# Mutating an antibody Fv against a DUF4160 domain-containing protein

The target was a DUF4160 domain-containing protein from Bacteroidota: MPTILKINGYRFFFYSNDHLPKHILVEKSGKAAKFLLDPIELISTKNFSAPELREIRILIQENIKSLTKSWDEYFN

The starting antibody Fv, numbered sequentially along each chain, was: VH: QVQLVQSGAEVKKPGASVKVSCKAFGYTFTEYSIHWVRQAPGQGLEWVGWIDPDNGDTRYAQKFQGRVTMTRDTSISTAYMELSRLRSDDTAVYYCARDGPDFDDGFDSWGQGTMVTVSS VL: DIQMTQSPSSVSASVGDRVTIACQASQYILDYLNWYQQRPGKAPQLLIYKASSLASGVPSRFSGSGSGTDFTLTINSLQPEDFATYYCQQLYGKTITFGGGTKLEIK

Predicted starting complex, target first:
């Protein structure tokens, strides 16, 4: 599970390709979330607060091109 | 039932600091983030920042970075906002507000407000 | 920062009237737009979240619409308790910002 991006204590990584739309996982200190990359959408979360999830969404938006490229390189 | 109760009005001189408290009732304090919003007399609403009461993480609006400190005491379900190096344009009512349970909700509960007056 | 522009800044209306209040964002914010009501001397209260969803306990005469940059709050059949100032708020950007407010006054 390689780290793709680490910002503000959030670790962004890929876990598996289940033939699902492109997605990314994020963790911090026992908190976790999963987002689709296109469109950017929260799939599930554990223990992240609302402002943390907004911050994570913004970080995904700011890095969407590089995250999408990394997905394609990792799974294709 | 959910209630946020703030400390009383403050009168300060320029250059001083003020610390406003916000005590939570009717819910589990550590489960919801607290925002601080101010309103100058006759003016609109201005976001100051938020605190995560569980771990103490904070984010501040850039305008206040370096002058504001948000803290909490989980043992008494209380959040604090301290604003330093006060100037006359910091005169405002300061509100605490609870973020909603879902990430796209609004601020679903507000304190009654604390008037802070900064004058010579 | 994302600037929120409300119009009109004030409106005069009668009980029973239908009123609309506009809010425009300086950039695309999807539907991350909330509305608050503030009665004189009171704290704001959440009215609408995510552009169109009514907060708990809010009467059905209130409705919100819009997405992207242009949003509208509508009050059907004004009641005496609806005379207040209304604020929009965006939750899309890093800095949370509010509109300048629309004061709804009794005619």
């Amino acid at each position: 599970m390689p780290t793709i991006l680490k910002i503000n204590g959030y670790r962004f990584f890929f876990y598996s390709n289940d033939h699902l739309p492109k997605h990314i996982l994020v963790e911090k200190s026992g908190k976790a979330a999963k987002f689709l990359l296109d469109p950017i959408e929260l799939i599930s979360t554990k223990n992240f607060s609302a402002p943390e999830l907004r911050e994570i969404r913004i970080l995904i938006q700011e890095n969407i091109k590089s995250l999408t490229k990394s997905w394609d390189e990792y799974f294709n | 039932q959910v209630q946020l109760v703030q400390s009383g009005a403050e009168v300060k001189k320029p250059g001083a600091s003020v610390k406003v408290s916000c005590k939570a009732f009717g819910y589990t304090f550590t489960e919801y983030s607290i925002h601080w919003v101010r309103q100058a007399p006759g003016q609109g609403l201005e976001w100051v920042g938020w605190i995560d009461p569980d771990n103490g993480d904070t984010r501040y609006a850039q305008k206040f970075q370096g002058r504001v400190t948000m803290t909490r005491d989980t043992s008494i379900s209380t959040a604090y906002m301290e604003l330093s190096r006060l100037r006359s344009d910091d005169t405002a009512v300061y509100y605490c507000a609870r973020d909603g349970p879902d990430f796209d909700d609004g601020f679903d509960s507000w304190g009654q407000g604390t008037m802070v007056t900064v004058s010579s | 920062d994302i600037q929120m522009t409300q119009s009109p800044s004030s409106v005069s209306a009668s009980v029973g009237d239908r009123v609309t209040i506009a809010c425009q964002a300086s950039q695309y914010i999807l539907d991350y737009l909330n509305w608050y009501q503030q009665r004189p001397g009171k704290a704001p209260q959440l009215l609408i979240y995510k552009a169109s969803s009514l907060a708990s306990g809010v009467p059905s005469r209130f409705s919100g619409s819009g997405s992207g940059t242009d949003f509208t709050l509508t009050i059907n059949s004004l009641q005496p308790e609806d005379f207040a100032t209304y604020y929009c708020q965006q939750l899309y950007g890093k800095t949370i910002t509010f509109g300048g407010g629309t004061k709804l006054e009794i005619k």

All structures and binding effects described here were predicted by computation, and none was measured.

## Round 1: heavy-chain Asp99Glu

Heavy-chain Asp99, in CDR-H3, lay against target Pro51 and formed a salt bridge with target Arg54. When it came to Asp99Glu, predicted binding stayed about where it was, and the starting Fv remained the working design.

Glutamate kept the salt bridge but shifted onto target Ala50, while heavy-chain Phe103 and Asp105 lost backbone hydrogen bonds to target Arg54. Preserving the charge pair may have made the extra methylene tolerable here.

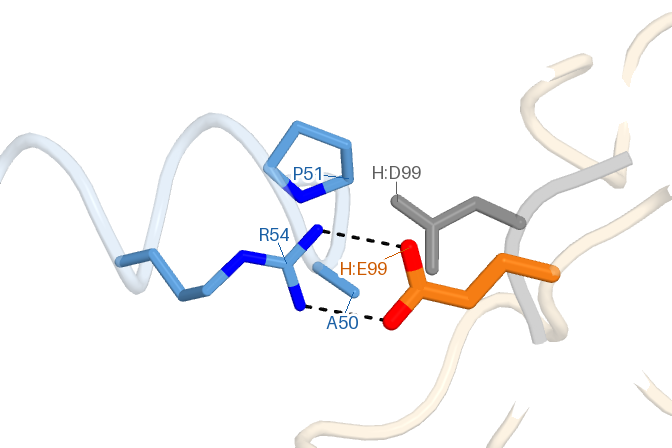
Heavy-chain Asp99Glu, with the old side chain in gray, the new one in orange, and target Ala50, Pro51 and Arg54 in blue. Each close-up shows one of several predicted models, with close polar atoms joined by dashes; a bond that most other predictions lack is treated as absent in the text.

## Round 2: light-chain Leu30Lys

Light-chain Leu30, in CDR-L1, had no persistent contact with the target. For the binder carrying Leu30Lys, predicted association was favored over the working design, and the mutation was kept.

Lysine found no lasting partner either, and heavy-chain Asp105 lost its backbone hydrogen bond to target Arg54. The contacts did not explain the gain.

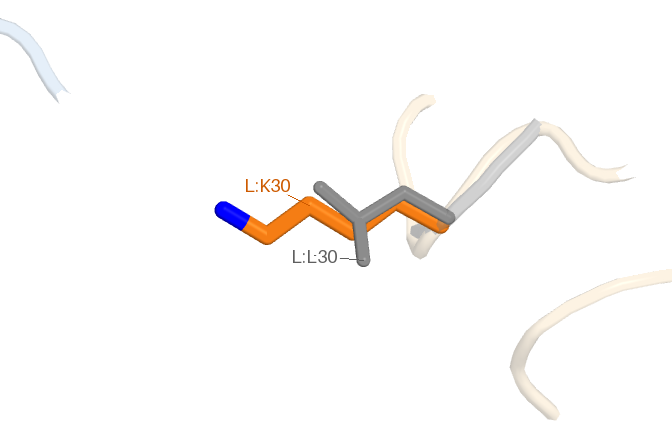
Light-chain Leu30Lys, with no target residue near enough to be drawn.

## Round 3: heavy-chain Asp99Glu/light-chain Lys94Leu

Heavy-chain Asp99 still met target Pro51 and Arg54, while light-chain Lys94, in CDR-L3, touched target Ile58 and paired with target Glu62. Carrying Asp99Glu/Lys94Leu, the binder was expected to attach about as firmly as the working design, and neither mutation was retained.

Glutamate again moved onto target Ala50 with its salt bridge intact. Leucine gave up the lysine's ion pair and rested against target Glu55 and Ile58. Elsewhere, light-chain Tyr92 gained a hydrogen bond to target Gln61, and heavy-chain Phe103 lost its backbone bond to target Arg54. Gains and losses may have cancelled.

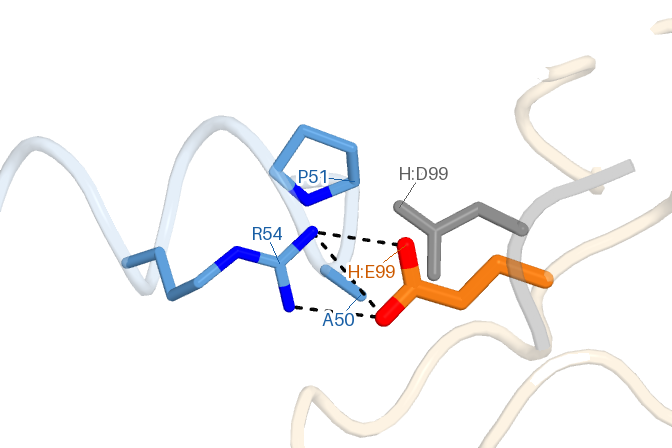
Heavy-chain Asp99Glu beside target Ala50, Pro51 and Arg54.

## Round 4: light-chain Lys94Leu

Light-chain Lys94Leu was next made alone, replacing the side chain that met target Ile58 and Glu62. The predicted effect on binding was a probable impairment, so lysine stayed.

Leucine touched target Glu55 and Ile58, and no other binder residue changed its contacts. In this setting, the new packing apparently did not repay the lost salt bridge.

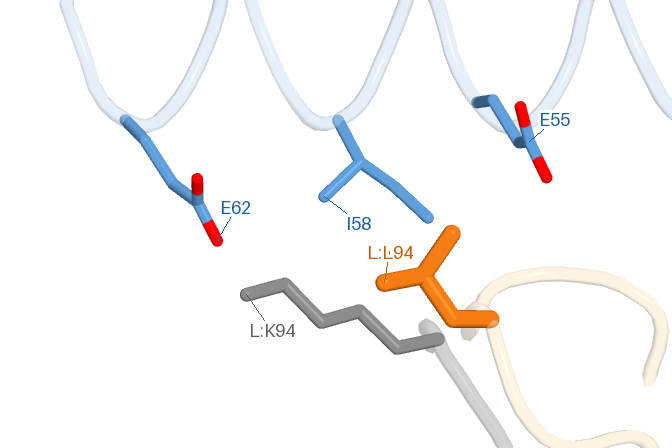
Light-chain Lys94Leu with target Glu55, Ile58 and Glu62.

## Round 5: heavy-chain Asp57Trp

Heavy-chain Asp57, in CDR-H2, formed a salt bridge with target Lys28 and sat near the similarly charged target Glu52. The Asp57Trp variant's affinity was estimated to be far lower than that of the working design, and it was discarded.

No reliable bound arrangement emerged. Losing the charge, adding a bulky indole, or both may have been incompatible with this polar patch.

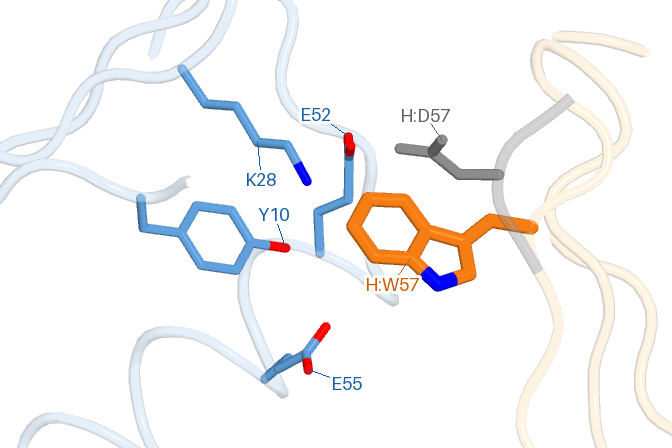
Heavy-chain Asp57Trp with target Tyr10, Lys28, Glu52 and Glu55.

## Round 6: heavy-chain Asp102Glu

Heavy-chain Asp102, in CDR-H3, only grazed target Ala50 and Arg54. With Asp102Glu, computed binding was essentially unchanged, and aspartate was kept.

Glutamate merely brushed target Ala50, and light-chain Tyr92 gained a hydrogen bond to target Gln61. So peripheral a position probably had little preference between the two acids.

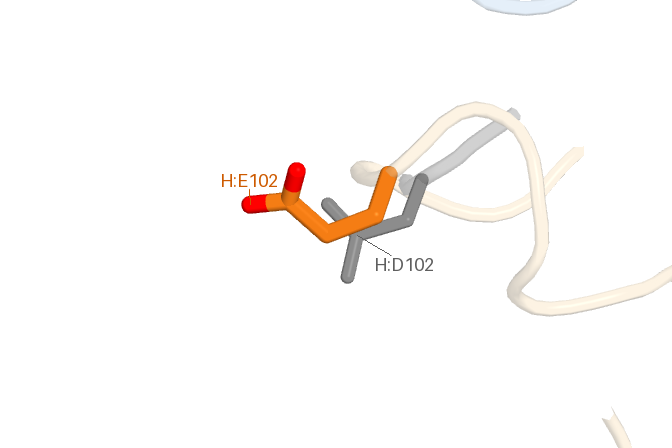
Heavy-chain Asp102Glu, with no target residue close enough to appear.

## Round 7: light-chain Leu91Tyr

Light-chain Leu91, in CDR-L3, rested against target Arg54 and made a backbone hydrogen bond with target Arg57. For the binder carrying Leu91Tyr, modelled association was strongly disfavored relative to the working design, which stood.

The variant could not be placed on the target with confidence. A longer, rigid aromatic side chain may not have fitted the space beside the arginine.

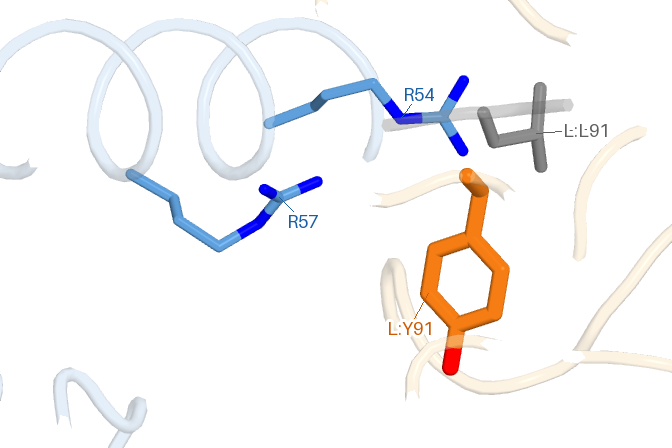
Light-chain Leu91Tyr beside target Arg54 and Arg57.

## Round 8: heavy-chain Phe103Arg/light-chain Lys30Asp

Heavy-chain Phe103, in CDR-H3, nestled among target Leu42, Ala50, Leu53 and Arg54, with a backbone hydrogen bond to the last. Light-chain Lys30 had no regular partner. Carrying Phe103Arg/Lys30Asp, the binder was predicted to attach far less firmly, and both mutations were dropped.

There was no dependable model of the complex. Arginine would plausibly be unwelcome in a largely nonpolar patch bordered by positive charge, but its effect could not be separated from the light-chain charge reversal.

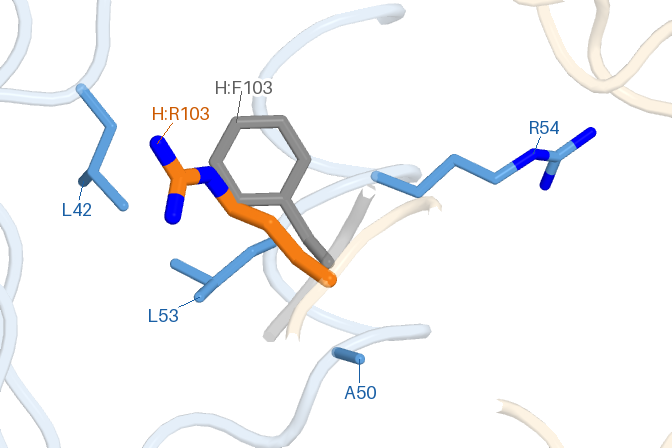
Heavy-chain Phe103Arg among target Leu42, Ala50, Leu53 and Arg54.

## Round 9: light-chain Tyr92Asn

Light-chain Tyr92, in CDR-L3, made a backbone hydrogen bond with target Arg57. The prediction for Tyr92Asn was a probable improvement, and it joined light-chain Lys30 in the working design.

Asparagine hydrogen-bonded to target Arg57 and Gln61, and heavy-chain Phe103 extended its packing to target Arg57. A compact amide, able to donate and accept hydrogen bonds, probably suited this polar stretch of helix better than a large ring.

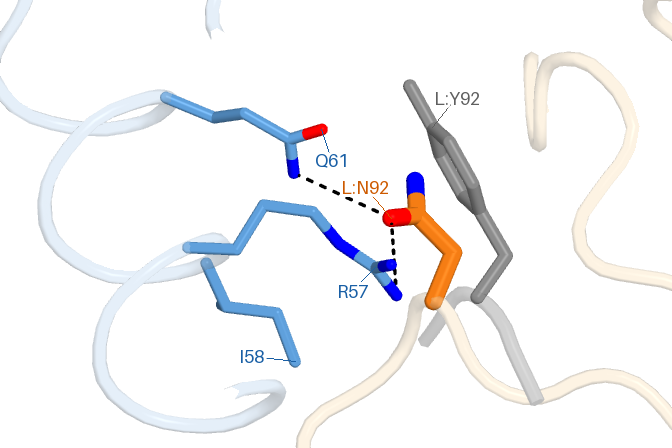
Light-chain Tyr92Asn with target Arg57, Ile58 and Gln61.

## Round 10: heavy-chain Asp99Glu

Heavy-chain Asp99Glu was tried in the updated working design, where aspartate still engaged target Pro51 and Arg54. The variant's affinity was estimated to be lower, and it was set aside.

Glutamate kept those contacts and added target Ala50, but light-chain Asn92 lost its hydrogen bond to target Gln61. The longer acid may have nudged the interface in a way that became costly only once that asparagine was present.

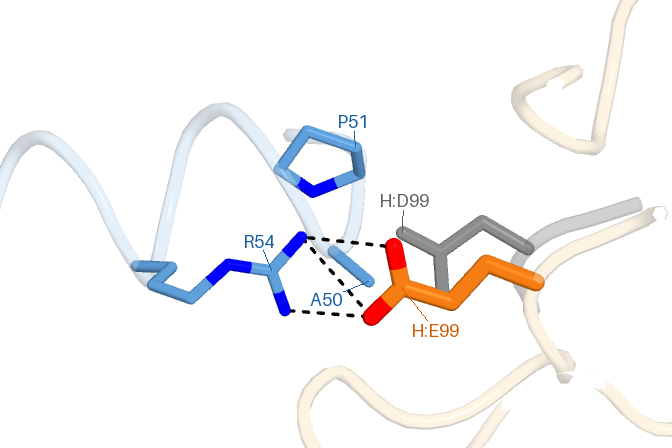
Heavy-chain Asp99Glu near target Ala50, Pro51 and Arg54.

## Round 11: heavy-chain Trp50Phe

Heavy-chain Trp50, in CDR-H2, leaned on target Pro51. When it came to Trp50Phe, predicted binding worsened, and tryptophan was retained.

Phenylalanine still reached the proline, and heavy-chain Asp52 gained a hydrogen bond to target Ser49. However, heavy-chain Asp99 left target Pro51, and light-chain Asn92 lost its bond to target Gln61. The larger ring may have helped seat the target for both chains.

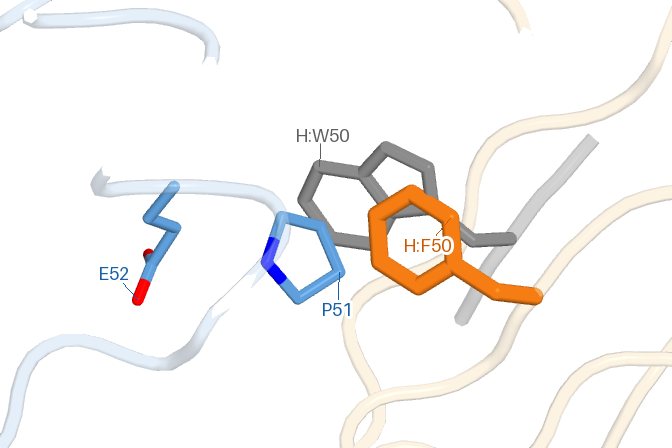
Heavy-chain Trp50Phe beside target Pro51 and Glu52.

## Round 12: heavy-chain Asp54Ser/light-chain Lys94Leu

Heavy-chain Asp54, in CDR-H2, made no sustained target contact, whereas light-chain Lys94 met target Ile58 and Glu62. For the binder carrying Asp54Ser/Lys94Leu, predicted association was favored over the working design, and both mutations were carried forward.

Serine likewise had no steady partner. Leucine lay against target Glu55, Ile58 and Leu59, while heavy-chain Trp50 gained packing against target Glu52 and Glu55 and a hydrogen bond to the latter. This closer fit may have outweighed the lost salt bridge. Neither mutation could take sole credit: the leucine had been unfavorable in round 4, before light-chain Asn92 arrived, and the serine was never tested alone.

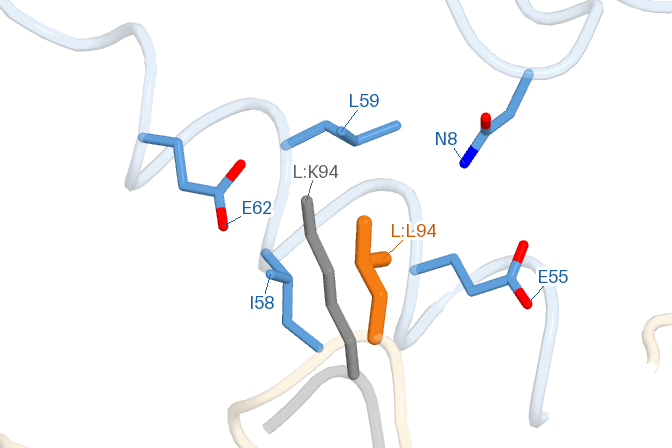
Light-chain Lys94Leu with target Asn8, Glu55, Ile58, Leu59 and Glu62.

## Round 13: light-chain Leu94Asp

Light-chain Leu94 now covered target Glu55, Ile58 and Leu59. Carrying Leu94Asp, the binder was expected to attach much less firmly, so leucine remained.

Aspartate touched target Pro51 and Glu55 but left the aliphatic residues, and heavy-chain Trp50 lost its hold on target Glu55. Lost nonpolar contact and repulsion from that glutamate probably outweighed a new hydrogen bond between light-chain Tyr32 and target Arg57.

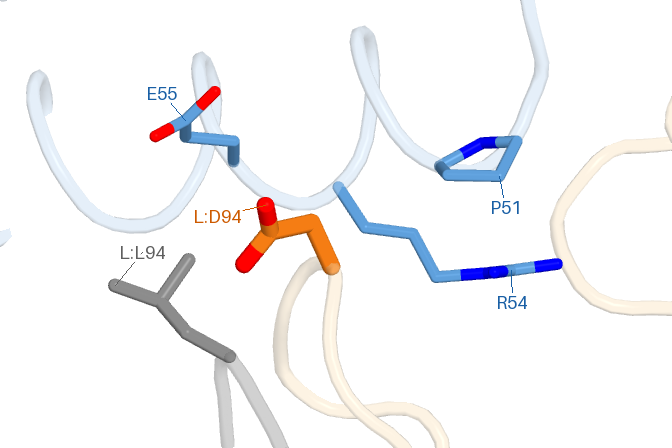
Light-chain Leu94Asp with target Pro51, Arg54 and Glu55, the previous binder superimposed on the new pose.

## Round 14: heavy-chain Asp52Leu

Heavy-chain Asp52, in CDR-H2, touched target Ser49 and lay near the negative charge of target Glu52. Asp52Leu was computed to be a probable wash and was not adopted.

Leucine contacted both residues. Heavy-chain Asp57 switched its salt bridge from target Lys31 to Lys28, and heavy-chain Asp105 regained its backbone bond to target Arg54. Relief of repulsion may have been offset as heavy-chain Trp50 lost its contact with target Glu52 and its hydrogen bond to target Glu55.

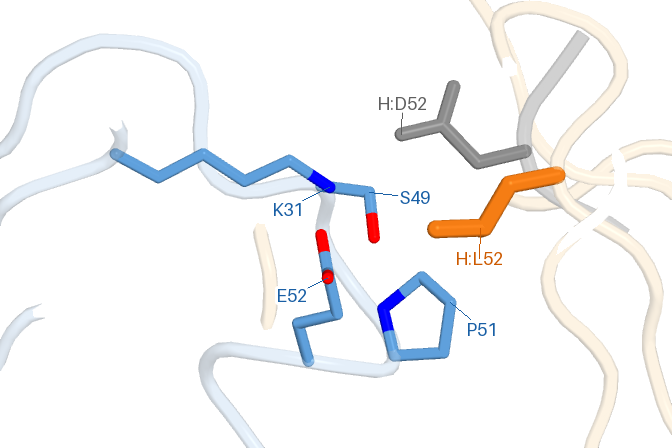
Heavy-chain Asp52Leu with target Lys31, Ser49, Pro51 and Glu52.

## Round 15: light-chain Asn92Tyr

Light-chain Asn92, hydrogen-bonded to target Arg57 and Gln61, was returned to tyrosine. The Asn92Tyr variant's affinity was estimated to be far lower than that of the working design, and asparagine stayed.

Tyrosine still bonded to both partners, to the arginine through a backbone hydrogen bond, and heavy-chain Asp57 gained a salt bridge with target Lys28. Yet heavy-chain Trp50 lost its contacts with target Glu52 and Glu55. Asparagine's advantage therefore seemed to lie partly in the fit it allowed elsewhere.

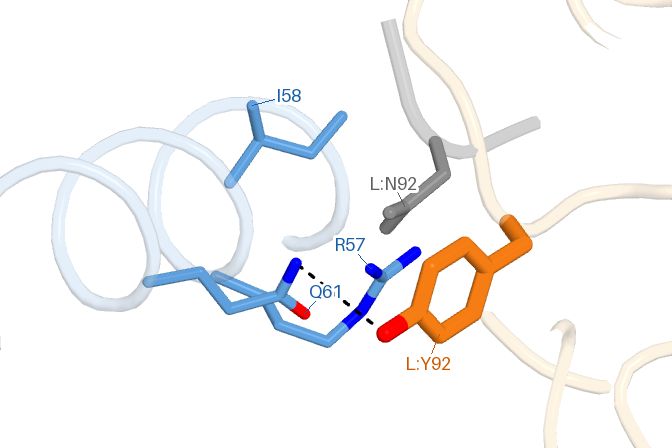
Light-chain Asn92Tyr beside target Arg57, Ile58 and Gln61.

## Round 16: light-chain Leu91Trp

Light-chain Leu91 still lay against target Arg54, with its backbone hydrogen bond to target Arg57. With Leu91Trp, predicted binding became far worse, and the mutation was rejected.

As with tyrosine here, no trustworthy bound structure was obtained, suggesting too little room for a large aromatic group.

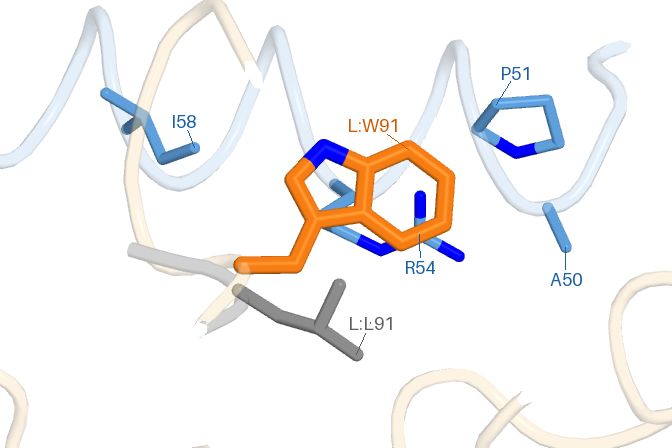
Light-chain Leu91Trp, superimposed on the earlier design's pose, with target Ala50, Pro51, Arg54 and Ile58.

## The design carrying heavy-chain Asp54Ser and light-chain Leu30Lys/Tyr92Asn/Lys94Leu

The best design overall came from round 12: VH: QVQLVQSGAEVKKPGASVKVSCKAFGYTFTEYSIHWVRQAPGQGLEWVGWIDPSNGDTRYAQKFQGRVTMTRDTSISTAYMELSRLRSDDTAVYYCARDGPDFDDGFDSWGQGTMVTVSS VL: DIQMTQSPSSVSASVGDRVTIACQASQYIKDYLNWYQQRPGKAPQLLIYKASSLASGVPSRFSGSGSGTDFTLTINSLQPEDFATYYCQQLNGLTITFGGGTKLEIK

It was predicted to bind far better than the starting Fv, although its interface was modelled with only moderate confidence.

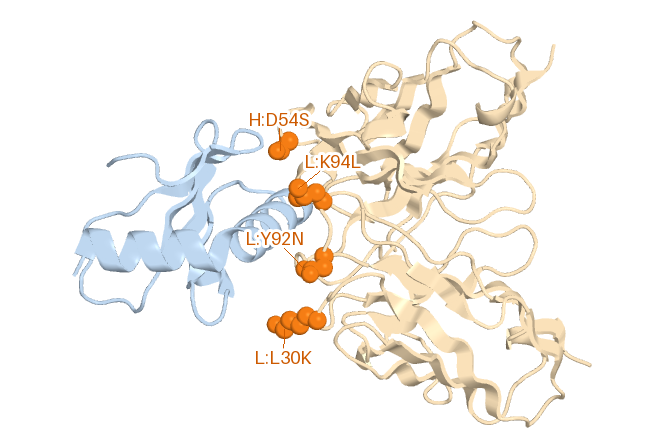
The whole final complex, with the target in pale blue, the binder in pale orange and side chains that differ from the start as orange spheres.

## What the predictions favored

The modelled interface centered on the target's helical surface from Ala50 to Gln61. Aromatic side chains supplied much of the packing: heavy-chain Phe103 lay in the patch around target Leu42 and Leu53, and heavy-chain Trp50, preferred over phenylalanine, covered target Pro51, Glu52 and Glu55. Complementary charges surrounded them, with heavy-chain Asp99, Asp104, Asp57 and Arg59 pairing with target Arg54, Arg57, Lys31 and Glu55, respectively.

On the light chain, the predictions favored leucine at position 91, a small polar amide at 92 and, alongside light-chain Asn92 and heavy-chain Ser54, leucine at 94. Light-chain Lys30 helped for no evident structural reason, while heavy-chain positions 52 and 102 tolerated the mutations tried.

The predictions argued against large aromatics at light-chain 91 and 92 or heavy-chain 57, an acid at light-chain 94, and heavy-chain Arg103 combined with light-chain Asp30. Lengthening heavy-chain Asp99 never improved a design. Its effect, like that of light-chain Leu94, varied with the other mutations present, so such substitutions merited retesting as the design changed.